# Side-chain swaps in a nanobody against a DUF7811 domain-containing protein

The starting design is a 114-residue nanobody (VHH) that cannot be placed with confidence on its target, a DUF7811 domain-containing protein from Chlamydomonadales. Every structure and outcome here is a prediction, and none rests on a binding measurement.

Target sequence, possibly one domain of the protein: MHRKQLVRPMPTWEEQSLCIGATFSVAATNGMDDTRRVSIEGFCQSVDYLFASVQDALESDLGGEVLMHERQIKSGLHEVLKLTVAVPFLFGVPPQLEVLNEAIRTGGGIVDRVRHVWLIQAGSGL

Starting nanobody: QVQLVESGGGLVQAGGSLRLSCAASGSTISTLSVGWYRQAPGKQRELVAAIFRKGRTSYADSVKGRFTLSRDNAKNTVYLQMNSLKPEDTAVYYCNVGAPDNYWGQGTQVTVSS

A model of the two together, with the target as the first chain:
Amino acid sequence: MHRKQLVRPMPTWEEQSLCIGATFSVAATNGMDDTRRVSIEGFCQSVDYLFASVQDALESDLGGEVLMHERQIKSGLHEVLKLTVAVPFLFGVPPQLEVLNEAIRTGGGIVDRVRHVWLIQAGSGL
Amino acid sequence: QVQLVESGGGLVQAGGSLRLSCAASGSTISTLSVGWYRQAPGKQRELVAAIFRKGRTSYADSVKGRFTLSRDNAKNTVYLQMNSLKPEDTAVYYCNVGAPDNYWGQGTQVTVSS
């Protein structure tokens, strides 16, 4: 037997992104040693503006580069931007992770999640 | 298999200069990302400077303006020109080809006396 409920559900992650326009995922390493990684995920209104802001920061303040760039349109007009970037001093002194986060925000990105991944290997004697 | 040989290290007085060389064999250096790392006694190895496949260079704040990376494709070699050297620059310097290859040289000692 089906039950009908009048409760309006909370908007899903996907519904919220359609109101904002797009989602993004930025994966960052120092470009030399990939045993440490940061994943930054969130929402933006324009993938072009976000990409331009990140690319500008890489070429000026961060001294890095875009390693991979992928854009897809899903579920009608929902865009997804995936970036892989090298930030040479991401984990330096001072670390540049917050500079990368600020470039994302300047490009209209709303950061939802930042994840750190470490691989503990013999070659990581750094 | 890529092999990397560093040279050019030595003892120098503060304010002096040295040029480190990283000669590659087994691959063309112009298609690789190459980094210089250094490790002082009791400290972790740190990235000092990098040149990426597209030719962009990047430097640690502590060496910016004093160190210059360059690439000589004819000699298949990357150079690190180190000027205005300080005792704090004393370390073993390593050349590295970055991921995914992850090759390292044996290192060259740089000692800067005060």

Residues are numbered sequentially along each chain, without an antibody numbering scheme. All swaps are in the nanobody, and each mutant is built on and compared with the current lead, the best design so far.

Mutant 1. Ser58Gln, in CDR2, is computed to be unfavorable. Glutamine offers hydrogen bonds at a longer reach than serine, but neither version has a reliable pose, so contacts cannot explain the drop.

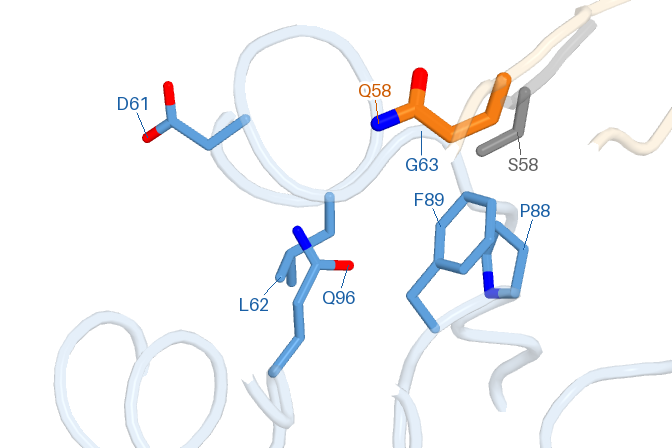
Ser58Gln with target Leu62, Gly63, Pro88 and Phe89, showing the old side chain in gray, the new one in orange and target residues in blue. The close-ups each come from a single predicted structure, whose polar contacts are dashed; the text follows the consensus of the predictions, so the two can differ.

Mutant 2. Ser58Phe also comes out as unfavorable. An aromatic ring in place of the small hydroxyl leaves the placement uncertain. Both larger residues fare worse than serine, which may mean that size matters here.

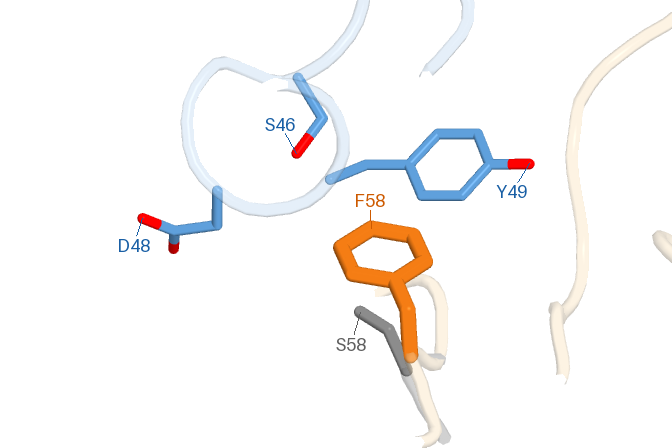
Ser58Phe with target Ser46, Asp48 and Tyr49, the old binder laid onto the new pose.

Mutant 3. For Gly98Tyr, in CDR3, the computed effect is unfavorable. Replacing glycine adds bulk and restricts the backbone, but without a dependable pose neither can be singled out as the cause.

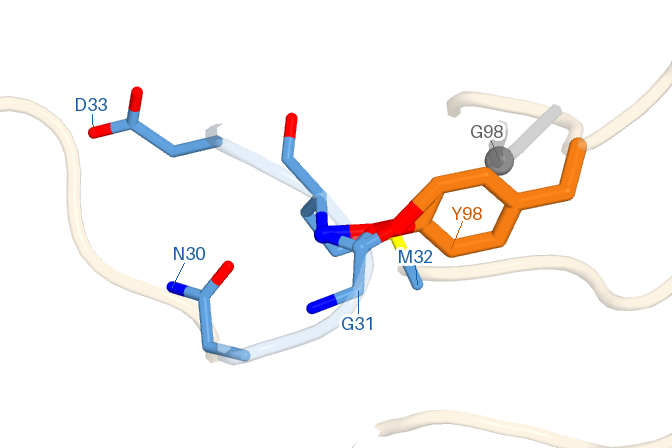
Gly98Tyr with target Asn30, Gly31, Met32 and Asp33, the old binder laid onto the new pose.

Mutant 4. Ala99Asn, one position further along CDR3, is predicted to be unfavorable. The amide could donate and accept hydrogen bonds, yet the model settles on no partner for it. Ala99 stays.

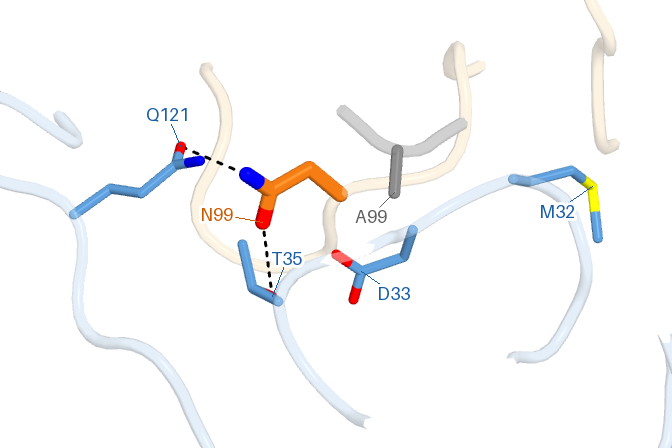
Ala99Asn with target Met32, Asp33, Thr35 and Gln121, the old binder laid onto the new pose.

Mutant 5. Arg56Trp, in CDR2, gives an unfavorable prediction. A flexible, positively charged side chain becomes a broad, rigid ring system, and the binding geometry remains unresolved.

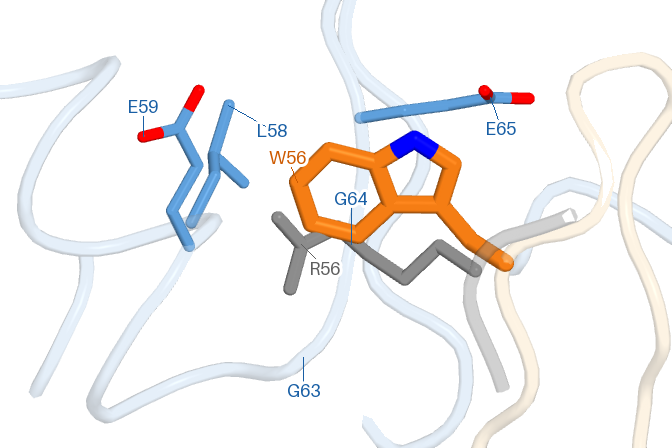
Arg56Trp with target Leu58, Glu59, Gly63, Gly64 and Glu65.

Mutant 6. Arg56Asn + Thr57Gln is computed to be unfavorable. These neighboring CDR2 amides bring no trustworthy pose, and since they arrive together, the loss cannot be assigned to either.

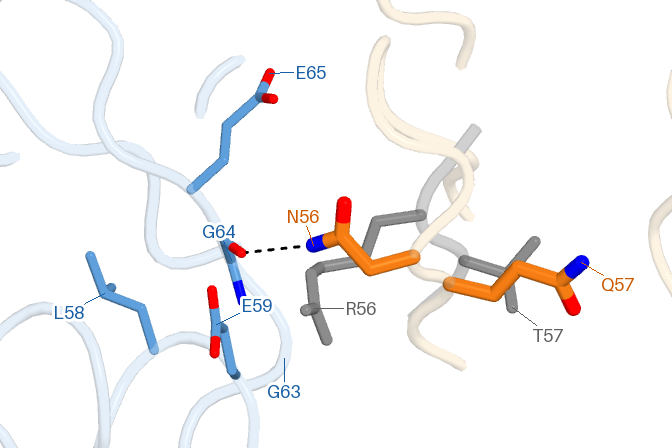
Arg56Asn + Thr57Gln with target Glu59, Gly63, Gly64 and Glu65.

Mutant 7. With Gly35Ile, in CDR1, the prediction is unfavorable. A branched hydrophobic side chain needs room that glycine does not, although the uncertain placement leaves any crowding a guess.

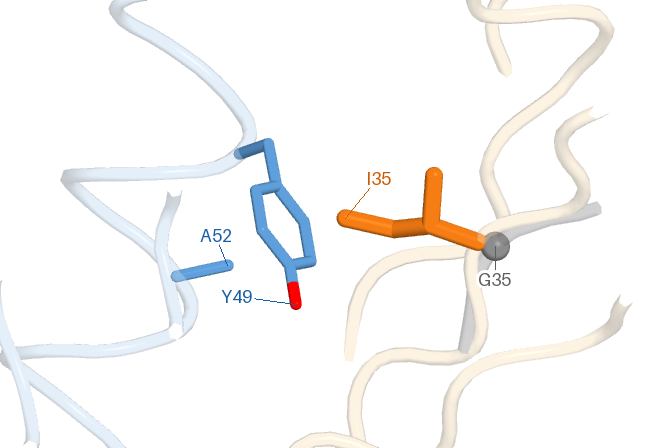
Gly35Ile with target Tyr49 and Ala52, the old binder laid onto the new pose.

Mutant 8. Ser33Trp + Val34Met is computed to be unfavorable. The pair adds hydrophobic bulk to CDR1 without establishing an interface, so no contacts account for the result. The starting design remains the current lead.

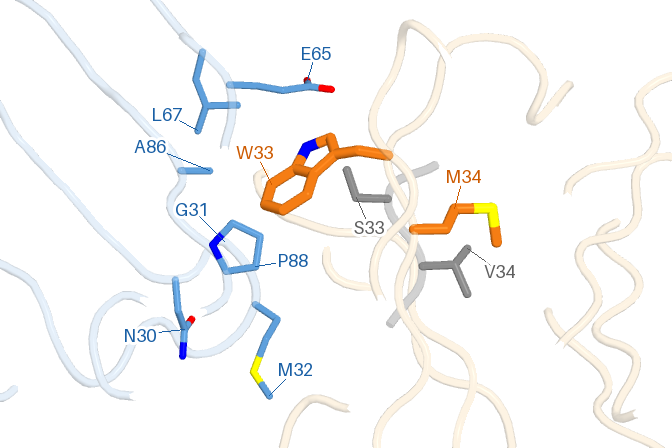
Ser33Trp + Val34Met with target Gly31, Met32, Glu65 and Leu67.

Mutant 9. Ala99Ser is computed to be about neutral. A credible pose does appear, in which Ser99 makes a backbone-to-backbone hydrogen bond with target Met32 and both hydrogen-bonds to and rests against target Asp34. A small hydroxyl is a reasonable partner for aspartate, but these contacts bring no overall gain, and the swap is dropped.

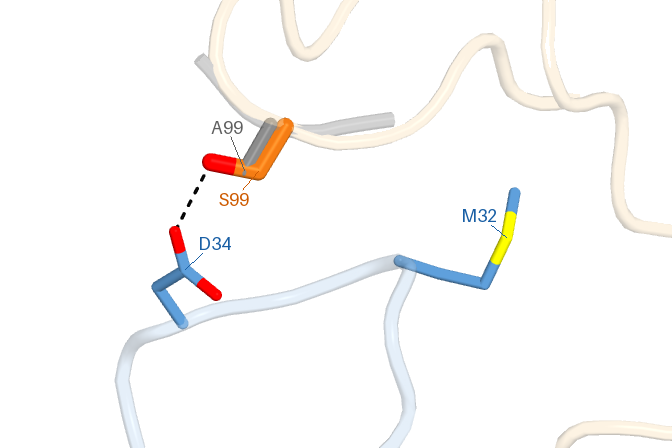
Ala99Ser with target Met32 and Asp34.

Mutant 10. Ala99Leu leaves the prediction essentially unchanged. The larger hydrophobic side chain gives no settled pose. Serine and leucine are both neutral here while asparagine is worse, so no simple rule of size or polarity emerges.

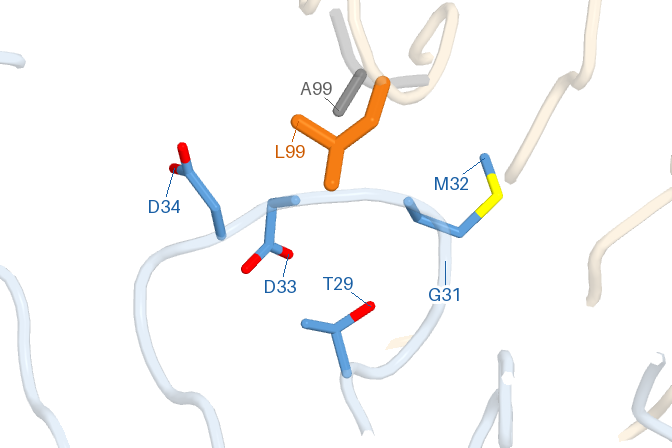
Ala99Leu with target Gly31, Met32, Asp33 and Asp34.

Mutant 11. Ser33Arg, in CDR1, is computed to be strongly favorable. Where the serine version had no reliable placement, Arg33 lies against target Glu65, forms a salt bridge with it and hydrogen-bonds to the backbone of target Gly31. Its length and positively charged tip probably let it link an acidic strand residue to a nearby loop, fixing the nanobody's orientation. This mutant becomes the current lead.

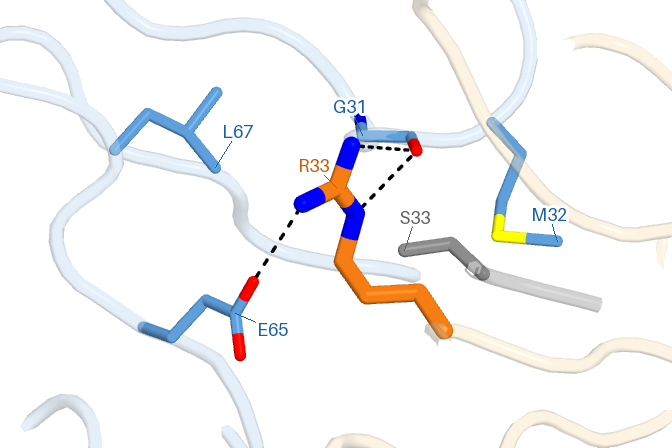
Ser33Arg with target Gly31, Met32, Glu65 and Leu67.

Mutant 12. Val34Gly + Ala50Tyr is predicted to be highly unfavorable. In the current lead, Val34 only grazes target Met32, while Ala50 in CDR2 sits against target Pro88. The mutant loses the defined pose. Tyrosine may be too large beside Pro88, or glycine may weaken the support for CDR1, and the pair cannot distinguish these possibilities.

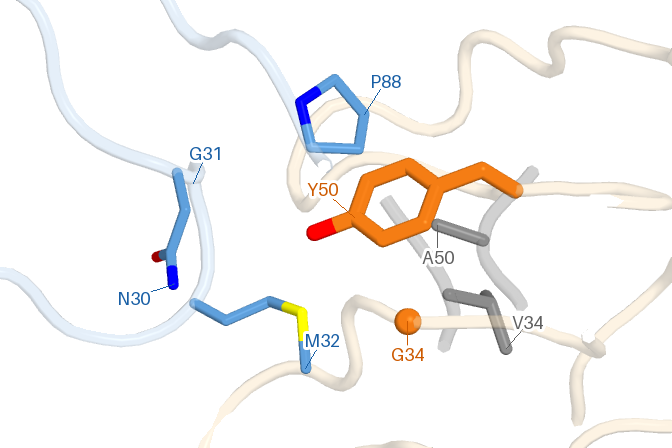
Ala50Tyr + Val34Gly with target Asn30, Gly31, Met32 and Pro88.

Mutant 13. For Arg56Ser + Ala99Pro, the computed effect is favorable. Arg56 had lain against target Ser60 and Gly63 and hydrogen-bonded to the Ser60 backbone, whereas Ser56 only brushes Gly63. Ala99 had made backbone hydrogen bonds with target Gly31 and Met32, whereas Pro99, which has no backbone NH, nestles against target Met32 and Asp34. The design thus improves despite losing hydrogen bonds. Proline may stiffen CDR3 in a useful shape, but neither swap is tested alone. Both pass into the current lead.

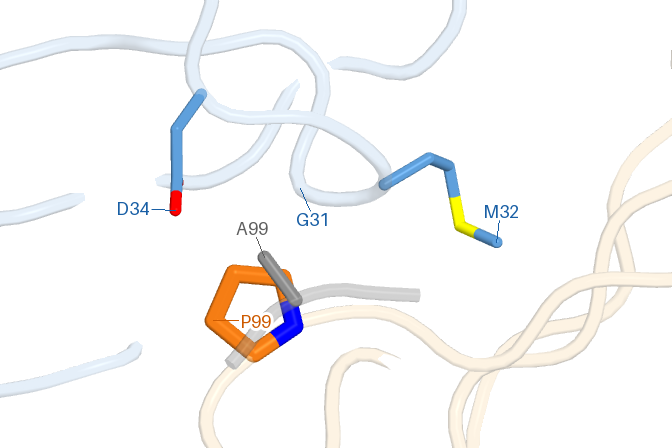
Ala99Pro with target Gly31, Met32 and Asp34.

Mutant 14. Arg33Glu + Phe52Arg is computed to be very unfavorable. Arg33 had held target Glu65 and Gly31, and Phe52 in CDR2 had covered target Met32, Gly64, Glu65, Ala86 and Pro88. No reliable pose survives. Glu33 would likely repel Glu65, and Arg52 would put a charge on a largely nonpolar patch, so either could be responsible.

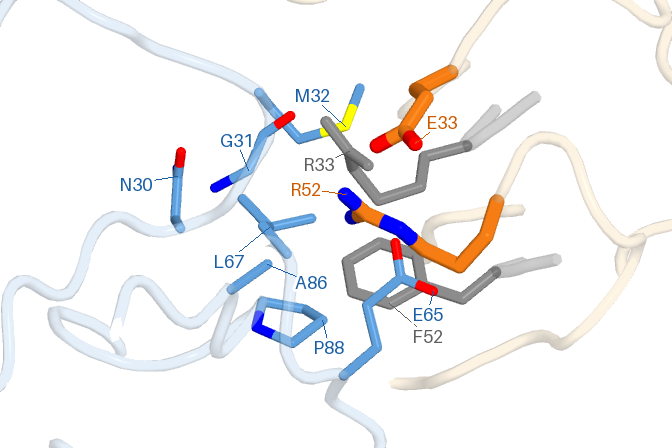
Phe52Arg + Arg33Glu with target Gly31, Met32, Glu65, Ala86 and Pro88.

Mutant 15. Arg33Gln + Gly35Arg carries a strongly unfavorable prediction. The placement becomes uncertain again. Neutral glutamine cannot reproduce the salt bridge to target Glu65, and arginine may not fit where Gly35 just reached target Met32. The net charge is unchanged, which suggests that having a positive charge somewhere in CDR1 is not enough, though the two effects cannot be separated.

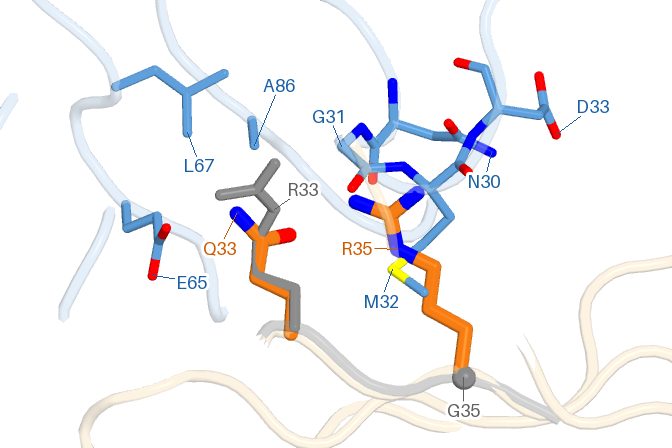
Arg33Gln + Gly35Arg with target Gly31, Met32, Asp33 and Glu65, the variant laid onto the earlier design's pose.

Mutant 16. Phe52Met is computed to be favorable. Methionine keeps the ring's contacts with target Gly64, Glu65 and Pro88 but gives up those with Met32 and Ala86, while the nanobody's Arg53 newly leans against Glu65. A slimmer, more flexible nonpolar side chain may let CDR2 settle better against the target strand. The swap is kept.

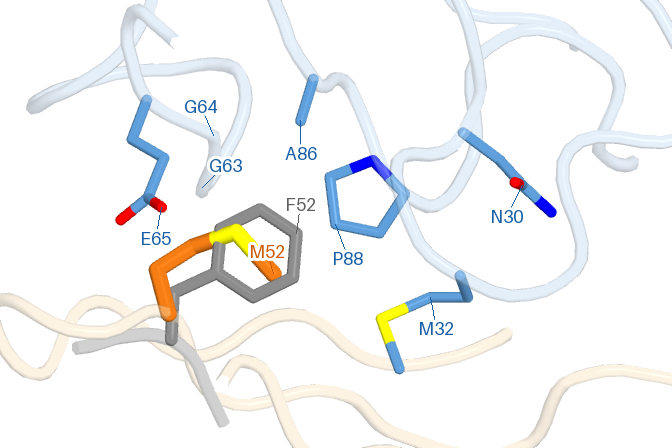
Phe52Met with target Met32, Gly64, Glu65, Ala86 and Pro88.

The best design overall carries Ser33Arg + Phe52Met + Arg56Ser + Ala99Pro. It is computed to be far more favorable than the start, and its interface is modelled with confidence.

Final nanobody: QVQLVESGGGLVQAGGSLRLSCAASGSTISTLRVGWYRQAPGKQRELVAAIMRKGSTSYADSVKGRFTLSRDNAKNTVYLQMNSLKPEDTAVYYCNVGPPDNYWGQGTQVTVSS

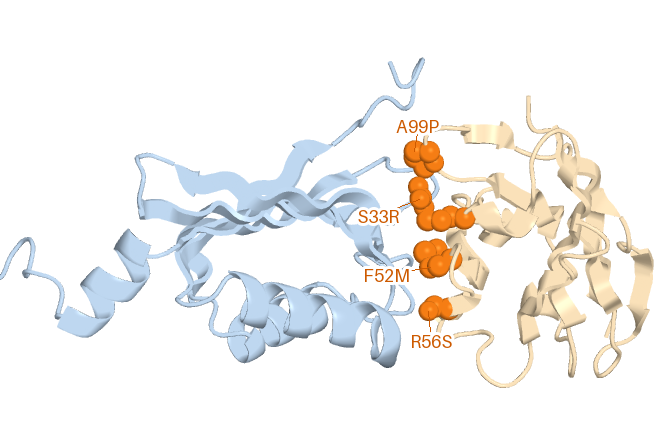
The whole final complex, with the target in pale blue, the binder in pale orange and the side chains that differ from the start as orange spheres.

Against this target, the predictions favor positive charge aimed at its Glu65. The nanobody's Arg33 and Arg53 both form salt bridges there, and Arg33 also reaches target Gly31 and Leu67. Beside them, the models prefer a flexible nonpolar residue at nanobody position 52, with methionine ahead of phenylalanine against target Gly64, Glu65 and Pro88.

The predicted interface extends over two target loops. On one, the framework's Tyr37 hydrogen-bonds to target Asn30 and Asp33 and lies against Met32, while the nanobody's Pro99 meets target Met32 and Asp34. On the other, the nanobody's Leu47, Ala50, Ser58 and Ala60 cover target Pro88 and Phe89, and its Asp61 touches target Pro94. Small or nonpolar side chains appear to suit the Pro88 and Phe89 patch. Pro99 and Ser56, the latter beside target Gly63, are supported only as a pair.

The predictions argue against giving up Arg33, putting a charge at position 52, enlarging Ala50 or stripping Val34 of its side chain, although that evidence comes from double mutants. They also discourage bulk at nanobody positions 35, 58 and 98 and tryptophan at 56, mostly on the basis of designs whose placement is uncertain.